User: The target is a STAS/SEC14 domain-containing protein from Alphaproteobacteria.

Target sequence: MPLYWTIDSRQQLVVVTAEGDVTRADVDDYLDAIEGGGAVAYRKLCDGRAGSLVMTHDEMMAVAVRFRSYHHRPVGALAIVLPHDKAEPVARMLGILASAERPLKLFTSLAPAQRWIDSLVPAQ

Starting binder: MKIVKVIAEFNLKKKIVKLYYPDGTFIIAQIVSIKGLSKIGKPEDGIRYILIAKERKNKKTLLFEFELLEPERA

Modelled complex:
Amino acid sequence: MPLYWTIDSRQQLVVVTAEGDVTRADVDDYLDAIEGGGAVAYRKLCDGRAGSLVMTHDEMMAVAVRFRSYHHRPVGALAIVLPHDKAEPVARMLGILASAERPLKLFTSLAPAQRWIDSLVPAQ
Amino acid sequence: MKIVKVIAEFNLKKKIVKLYYPDGTFIIAQIVSIKGLSKIGKPEDGIRYILIAKERKNKKTLLFEFELLEPERA
Repeated sequence: MPLYWTIDSRQQLVVVTAEGDVTRADVDDYLDAIEGGGAVAYRKLCDGRAGSLVMTHDEMMAVAVRFRSYHHRPVGALAIVLPHDKAEPVARMLGILASAERPLKLFTSLAPAQRWIDSLVPAQ
Repeated sequence: MKIVKVIAEFNLKKKIVKLYYPDGTFIIAQIVSIKGLSKIGKPEDGIRYILIAKERKNKKTLLFEFELLEPERA
């Protein structure tokens, strides 16, 4: 499995680590778990430094459509950690494919990403 | 390593487990390996089981090893 994740209700936090080739099916399985676990509003910390997206343009569009399907709900912030050489192409894809209706930030190291996630409190 | 009594709900088709702690909080995690469940055989989807779980952190993930498994009594 190239995505390793846990959903923690006490912290209202999803932690994801990518390792190896991440396919559309892997992302769909992850999103299914988020929806089924009631964690769409949870903050999400994704460490993608050891992972690579292996998706066609059409598959990326399908993921983007699914991301946008949450626009009527409080969607939790997403922090994604990527190495320098992978950050810009992924940032472009996420900026094009994802709604601007959620807080989304890219980082090159885990500590600042964790600090940003820790600084966020779900608005009431 | 932390030893804790939890209630587990398995979904073996999707390879996930939901673990409820005594205080009502929960973890949902992927199933990597099912070892230590031999005392009652395979768990069934939709059934709650009482487990004695050994929890530890391995790098960035949590690992659970189960020593006992029994269906939750009504």

Model: Every structure and outcome here comes from computational prediction, not measurement.

User: What happens with K15->Y and F26->M in the binder? K15 has no steady target contact, while F26 packs against target S9 and hydrogen-bonds to it through the backbone.

Model: Predicted affinity falls sharply, so the starting design remains the reference. The model cannot place this mutant reliably, leaving no contacts to interpret.

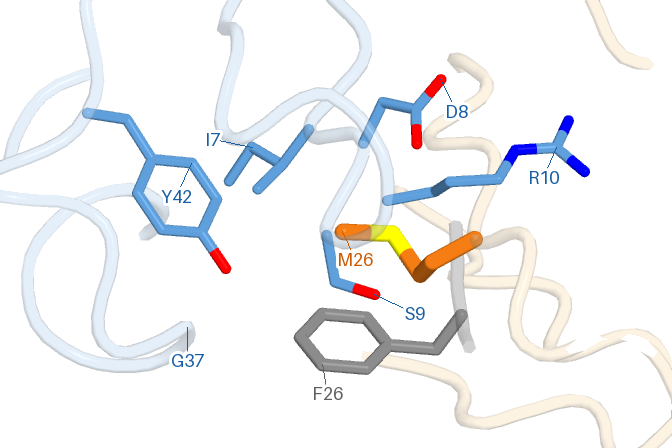
F26->M overlaid on the reference pose near target S9 and Y42, with the old side chain gray, the new one orange and target residues blue. In every panel, a dashed line is a polar contact in that particular model; a bond that most other predictions lack is treated as absent in the text.

User: And I28->N with Q30->W? I28 touches target W5, I7 and G37 and pairs backbones with I7. Q30 touches target M1 and W5 and hydrogen-bonds to the L3 and W5 backbone.

Model: This mutant is much less likely to bind, by the model, and has no dependable pose. A polar asparagine may suit the hydrophobic patch poorly, and tryptophan may fail to reproduce glutamine's hydrogen bonds.

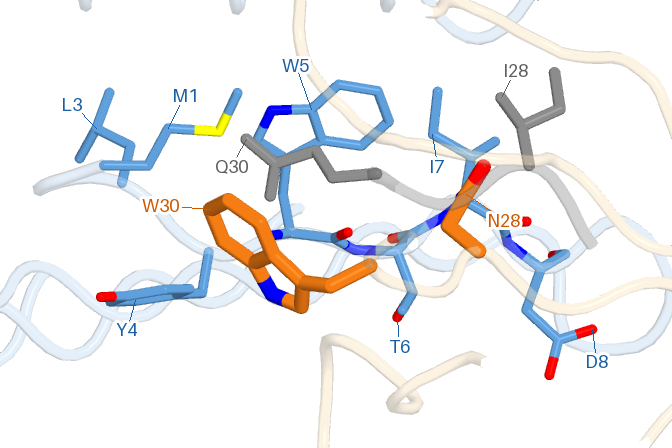
I28->N and Q30->W overlaid on the reference pose beside target L3, W5 and I7.

User: What about I27->V and A29->V? I27 rests against target D8, and A29 only grazes target W5 and T6.

Model: Predicted affinity is higher, and this becomes the reference. Both valines keep the old contacts. Elsewhere, binder T61 now meets target V15, and binder L62 packs against target T6 with a backbone hydrogen bond. Valine favors strands, so the pair may help seat this one and its neighbors.

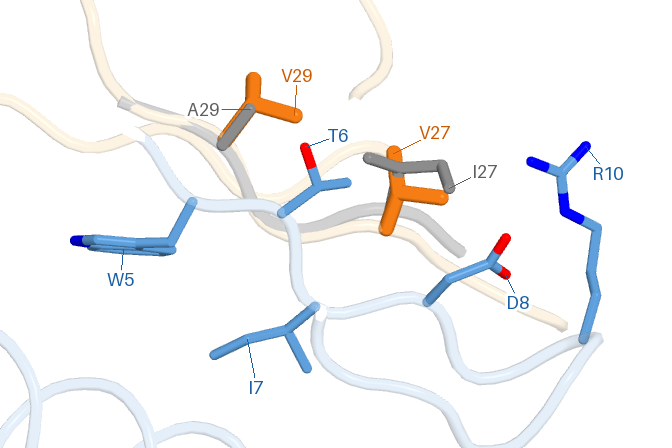
I27->V and A29->V beside target W5, T6 and D8.

User: On that reference, what do F26->Q and E55->S do? F26 still holds target S9, and E55 forms a salt bridge with target R10.

Model: The mutant underperforms badly in silico, with no trustworthy placement. Serine cannot form that salt bridge and glutamine lacks the aromatic ring, so either loss could matter.

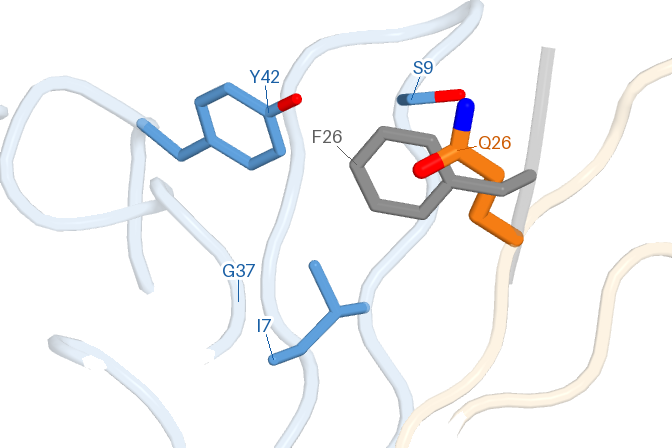
F26->Q near target I7, S9 and Y42.

User: How about F26->A with I28->L? F26 lies against target S9, and I28 against target W5 and I7.

Model: It is expected to be a far weaker binder, and its position is unresolved. Alanine removes most of a large side chain while leucine reshapes a nearby one, which together may undermine this strand's fit.

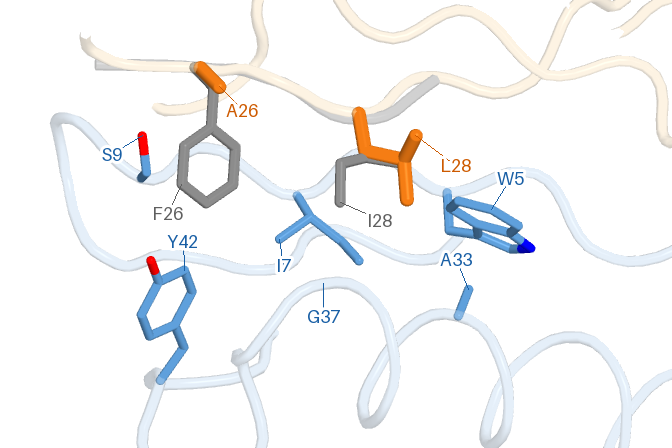
F26->A and I28->L near target W5, I7 and S9.

User: What of V29->I and Q30->E? V29 brushes target W5 and T6, and Q30 hydrogen-bonds to the target backbone at L3 and W5.

Model: Predicted affinity is much lower, and no reliable pose emerges. Glutamate has glutamine's shape but cannot donate side-chain hydrogen bonds to backbone carbonyls. That is a plausible cause, though the larger isoleucine may contribute.

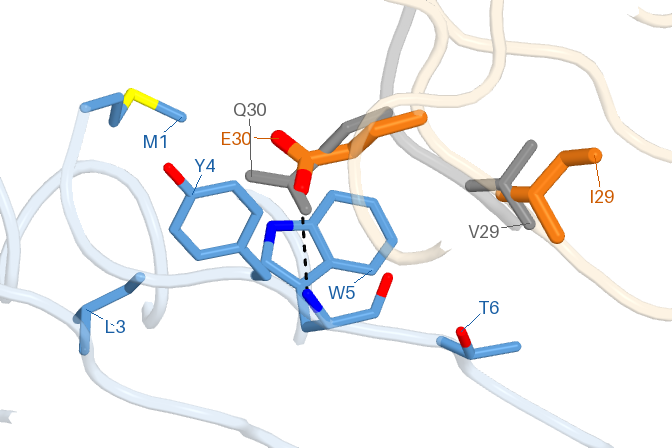
Q30->E and V29->I beside target L3, W5 and T6.

User: Suppose I28->L comes with T61->S. I28 contacts target W5 and I7, and T61 contacts target V15.

Model: Predicted affinity falls. L28 keeps its packing and backbone pairing with target I7 but loses W5. S61 no longer holds target V15, and binder L62 loses its hydrogen bond to target T6. Isoleucine's branching and threonine's methyl group may each help fill the interface.

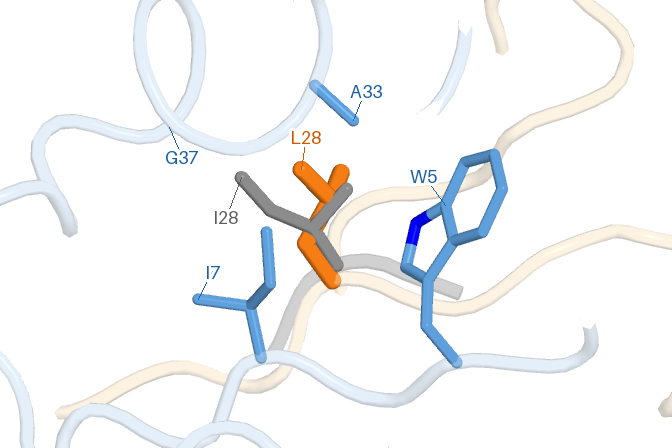
I28->L near target W5 and I7.

User: What about K14->L and Y21->R? K14 forms a salt bridge with target D32, and Y21 packs against and hydrogen-bonds to target R10.

Model: Predicted affinity is essentially unchanged, so the reference stays. L14 has no lasting contact. R21 forms a salt bridge with target D8 but lies against the like-charged R10. Binder D23 replaces E55 as R10's salt-bridge partner, while the T61 contact and L62 hydrogen bond disappear. Gains and losses may cancel.

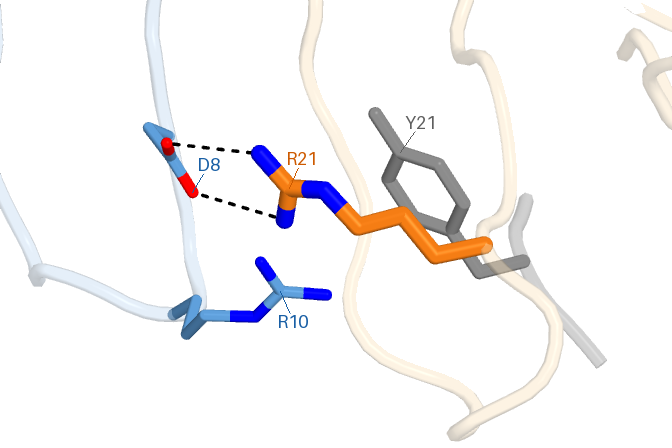
Y21->R beside target D8 and R10.

User: And T25->D with E55->D? T25 packs against target R10, and E55 pairs with its charge.

Model: By the model, binding is far less likely, and the pose is uncertain. Acids near an arginine sound favorable, but D55 has a shorter reach and aspartate generally suits strands poorly.

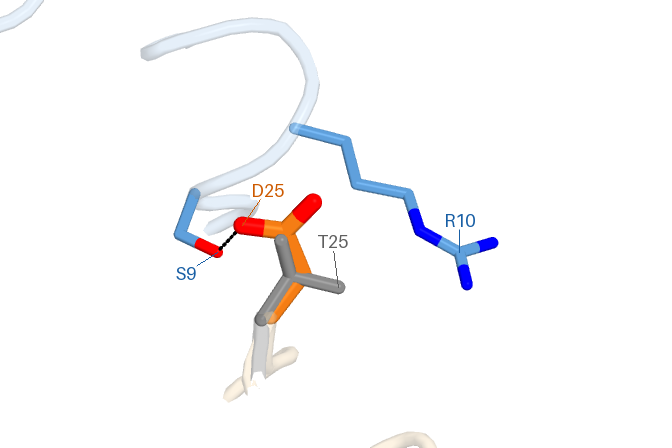
T25->D beside target S9 and R10.

User: What do I16->V and Q30->R do? Both old residues touch target W5, and Q30 also touches target M1 and bonds to the L3 and W5 backbone.

Model: The mutant underperforms in silico. V16 still reaches target W5. R30 keeps target M1 and the L3 hydrogen bond and adds Y4, but loses W5. Binder I28 also loses W5, and the E55 salt bridge breaks. Arginine may be too long to bond where glutamine does.

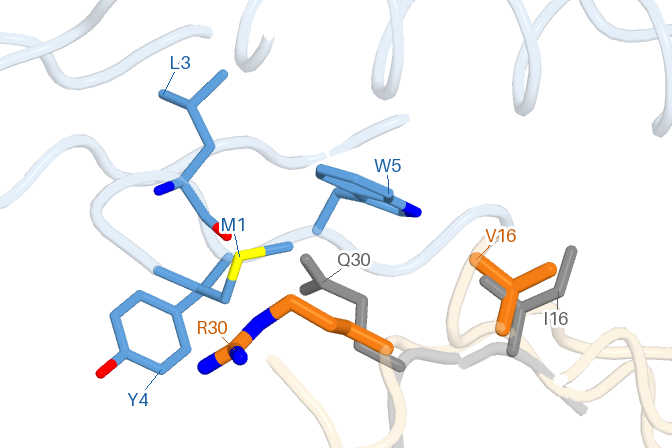
Q30->R and I16->V near target M1, L3, Y4 and W5.

User: How about V29->A and S33->A? V29 lightly touches target W5 and T6, and S33 makes no steady contact.

Model: A weaker binder is expected. The alanines' own contacts look much as before, but binder T61 leaves target V15 and binder L62 loses its hydrogen bond to target T6. Both interactions first appeared alongside V29, hinting that it supports them, although S33 changes too.

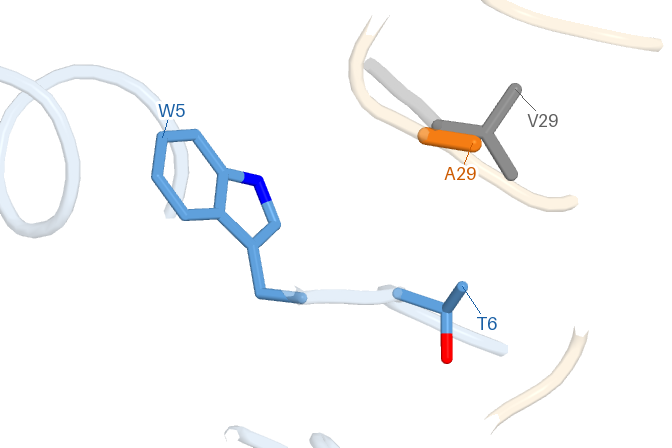
V29->A beside target W5 and T6.

User: What happens with E55->D and L62->A? E55 pairs with target R10, and L62 packs against and hydrogen-bonds to target T6.

Model: Predicted affinity drops steeply, and the model finds no convincing arrangement. Both side chains shorten, possibly costing reach and packing. Both D55 mutants fare poorly, but each carries another substitution.

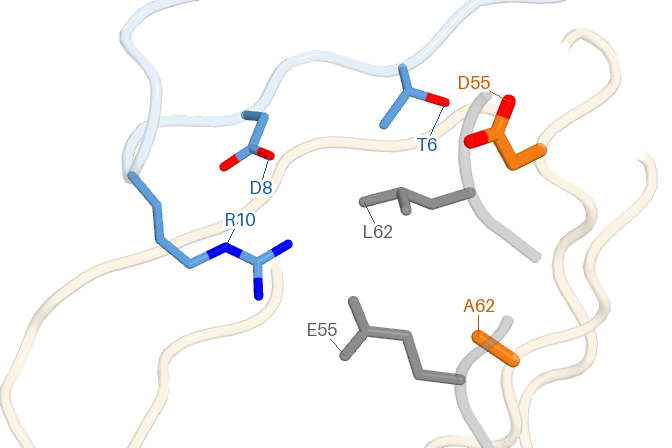
L62->A and E55->D overlaid on the reference pose near target T6, D8 and R10.

User: And F26->S with I28->V? The old residues pair backbones with target S9 and I7, and I28 also touches target W5.

Model: This is expected to be a much weaker binder, with no settled pose. The backbone groups remain, so lost hydrophobic bulk is a plausible explanation.

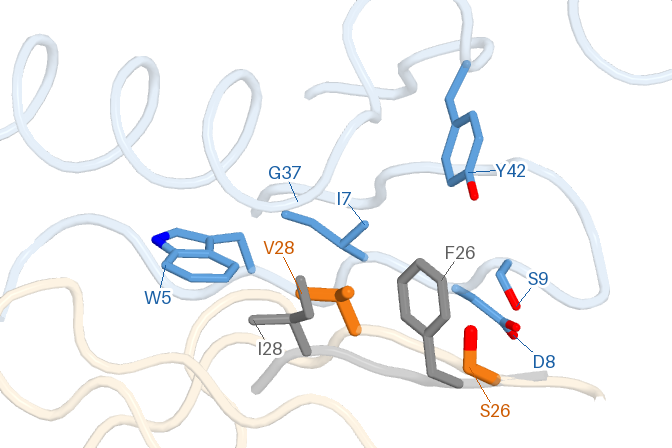
F26->S and I28->V overlaid on the reference pose near target W5, I7 and S9.

User: What about L63->W and F66->Y? Neither old residue touches the target steadily.

Model: Predicted affinity rises, making this the reference. W63 packs against target Y4, while Y66 has no steady contact. Binder V27 gains target T6. At target R10, binder D23 gains a salt bridge as the E55 bridge and Y21 hydrogen bond are lost. The added aromatic packing may help, though its effect is not separated from Y66's.

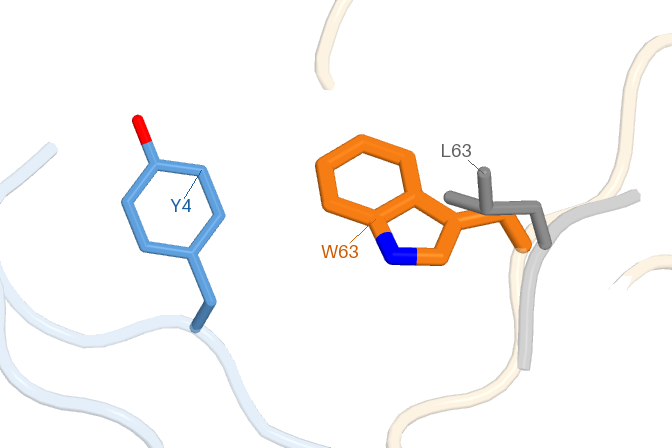
L63->W beside target Y4.

User: From there, what do W63->L and F64->W do? W63 rests on target Y4, and F64 has no stable contact.

Model: The mutant outperforms in silico by a wide margin and becomes the reference. L63 now packs against target Y4, W5, T6 and V15. W64 lies across target T6, D8 and R10 and hydrogen-bonds to D8.

Binder Y21 and E55 regain their bonds to target R10, and V29 takes over from V27 at target T6. The salt bridges from binder D23 to target R10 and binder K59 to target E19 are lost.

Leucine at 63 made no steady contact earlier, so W64 may be seating this strand, with a broad ring and an NH donor that phenylalanine lacks. No mutant tests it alone.

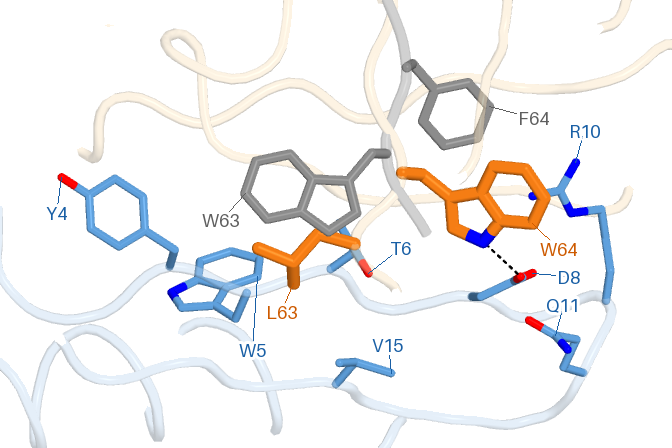
W63->L and F64->W near target Y4, T6, D8, R10 and V15, with the old binder overlaid on the new pose.

User: How does that reference take I28->V and L63->M? I28 touches target W5 and I7, and L63 touches target Y4, W5, T6 and V15.

Model: Predicted affinity is lower. Both new residues keep the same partners, so the contacts do not explain the decline.

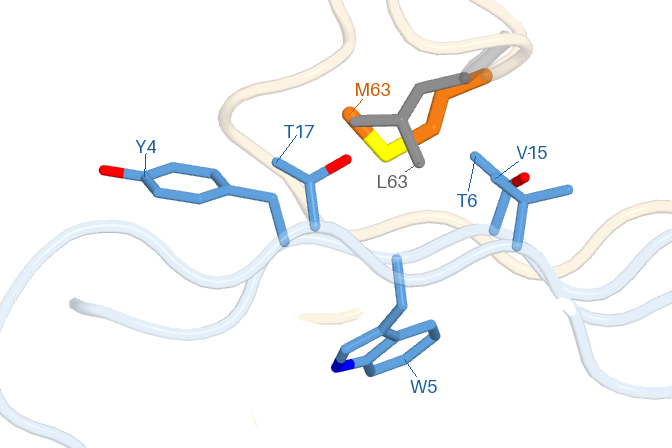
L63->M beside target Y4, W5, T6 and V15.

User: And I16->L with Y66->S? I16 packs against target W5, and Y66 just grazes target R10.

Model: The model makes this mutant much less likely to bind. L16 still touches target W5, but S66 has no steady contact and binder W64 loses its packing on target R10. Y66 may brace W64, although an effect from L16 cannot be excluded.

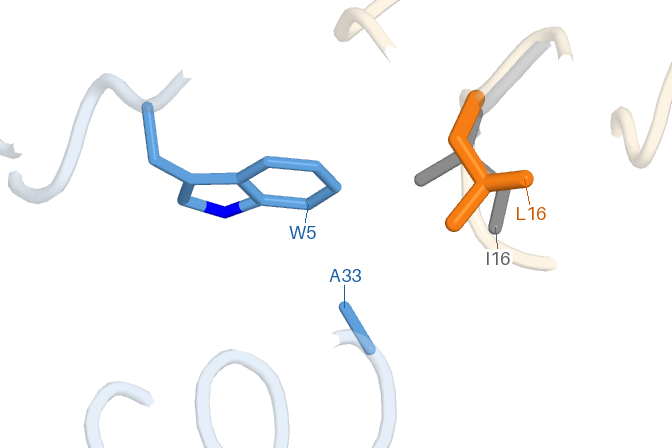
I16->L near target W5 and A33.

User: What about F26->Q and L63->Q? F26 packs against and hydrogen-bonds to target S9, and L63 covers target Y4, W5, T6 and V15.

Model: Predicted affinity falls. Q26 keeps the backbone bonds to target S9 but loses the packing. Q63 touches target W5 and V15 and hydrogen-bonds to T6, T17 and the backbone of Y4, T6 and V15. Binder W64 adds a backbone bond to target T6, while binder I16 and I28 both lose target W5. The extra hydrogen bonds apparently do not repay the lost hydrophobic packing.

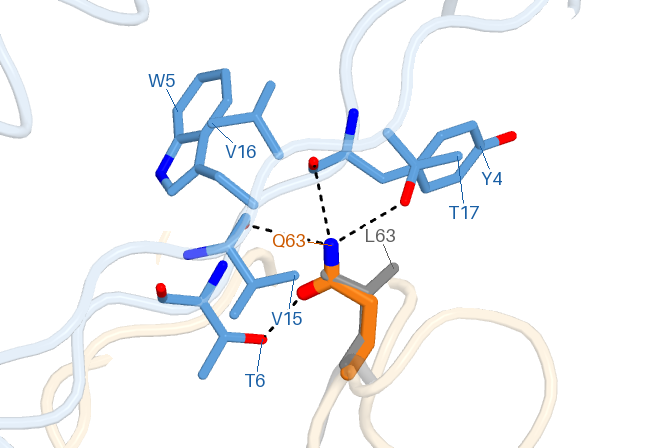
L63->Q near target Y4, W5, T6, V15 and T17.

User: Which design comes out best, and what does this target want?

Model: The best carries I27->V, A29->V, F64->W and F66->Y. Its predicted affinity is far higher than the starting design's, and its modelled interface is confident.

Final binder: MKIVKVIAEFNLKKKIVKLYYPDGTFVIVQIVSIKGLSKIGKPEDGIRYILIAKERKNKKTLLWEYELLEPERA

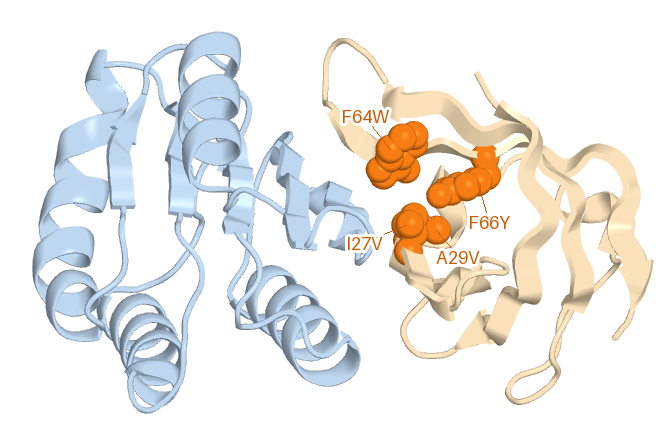
The whole final complex, with the target pale blue, the binder pale orange and side chains that differ from the start as orange spheres.

The predictions favor a binder strand paired with the target's strand around W5 and I7, extending to S9. Binder F26 and I28 supply backbone hydrogen bonds and hydrophobic bulk, V27 and V29 pack against target D8 and T6, and Q30 bonds to the target backbone at L3 and W5. Binder I16 helps cover target W5.

On another binder strand, they favor leucine at 63 against target Y4, W5, T6 and V15, and tryptophan at 64 across target T6, D8 and R10, possibly supported by Y66. Binder Y21, T25 and the long acidic E55 surround target R10, while binder L62 reaches target L110 and Q114.

They disfavor mutants that replace F26, reshape I28, put a charged or bulky residue at 30, shorten E55, or swap hydrophobic packing for polar contacts. Because the substitutions come in pairs, each single-position preference remains an inference.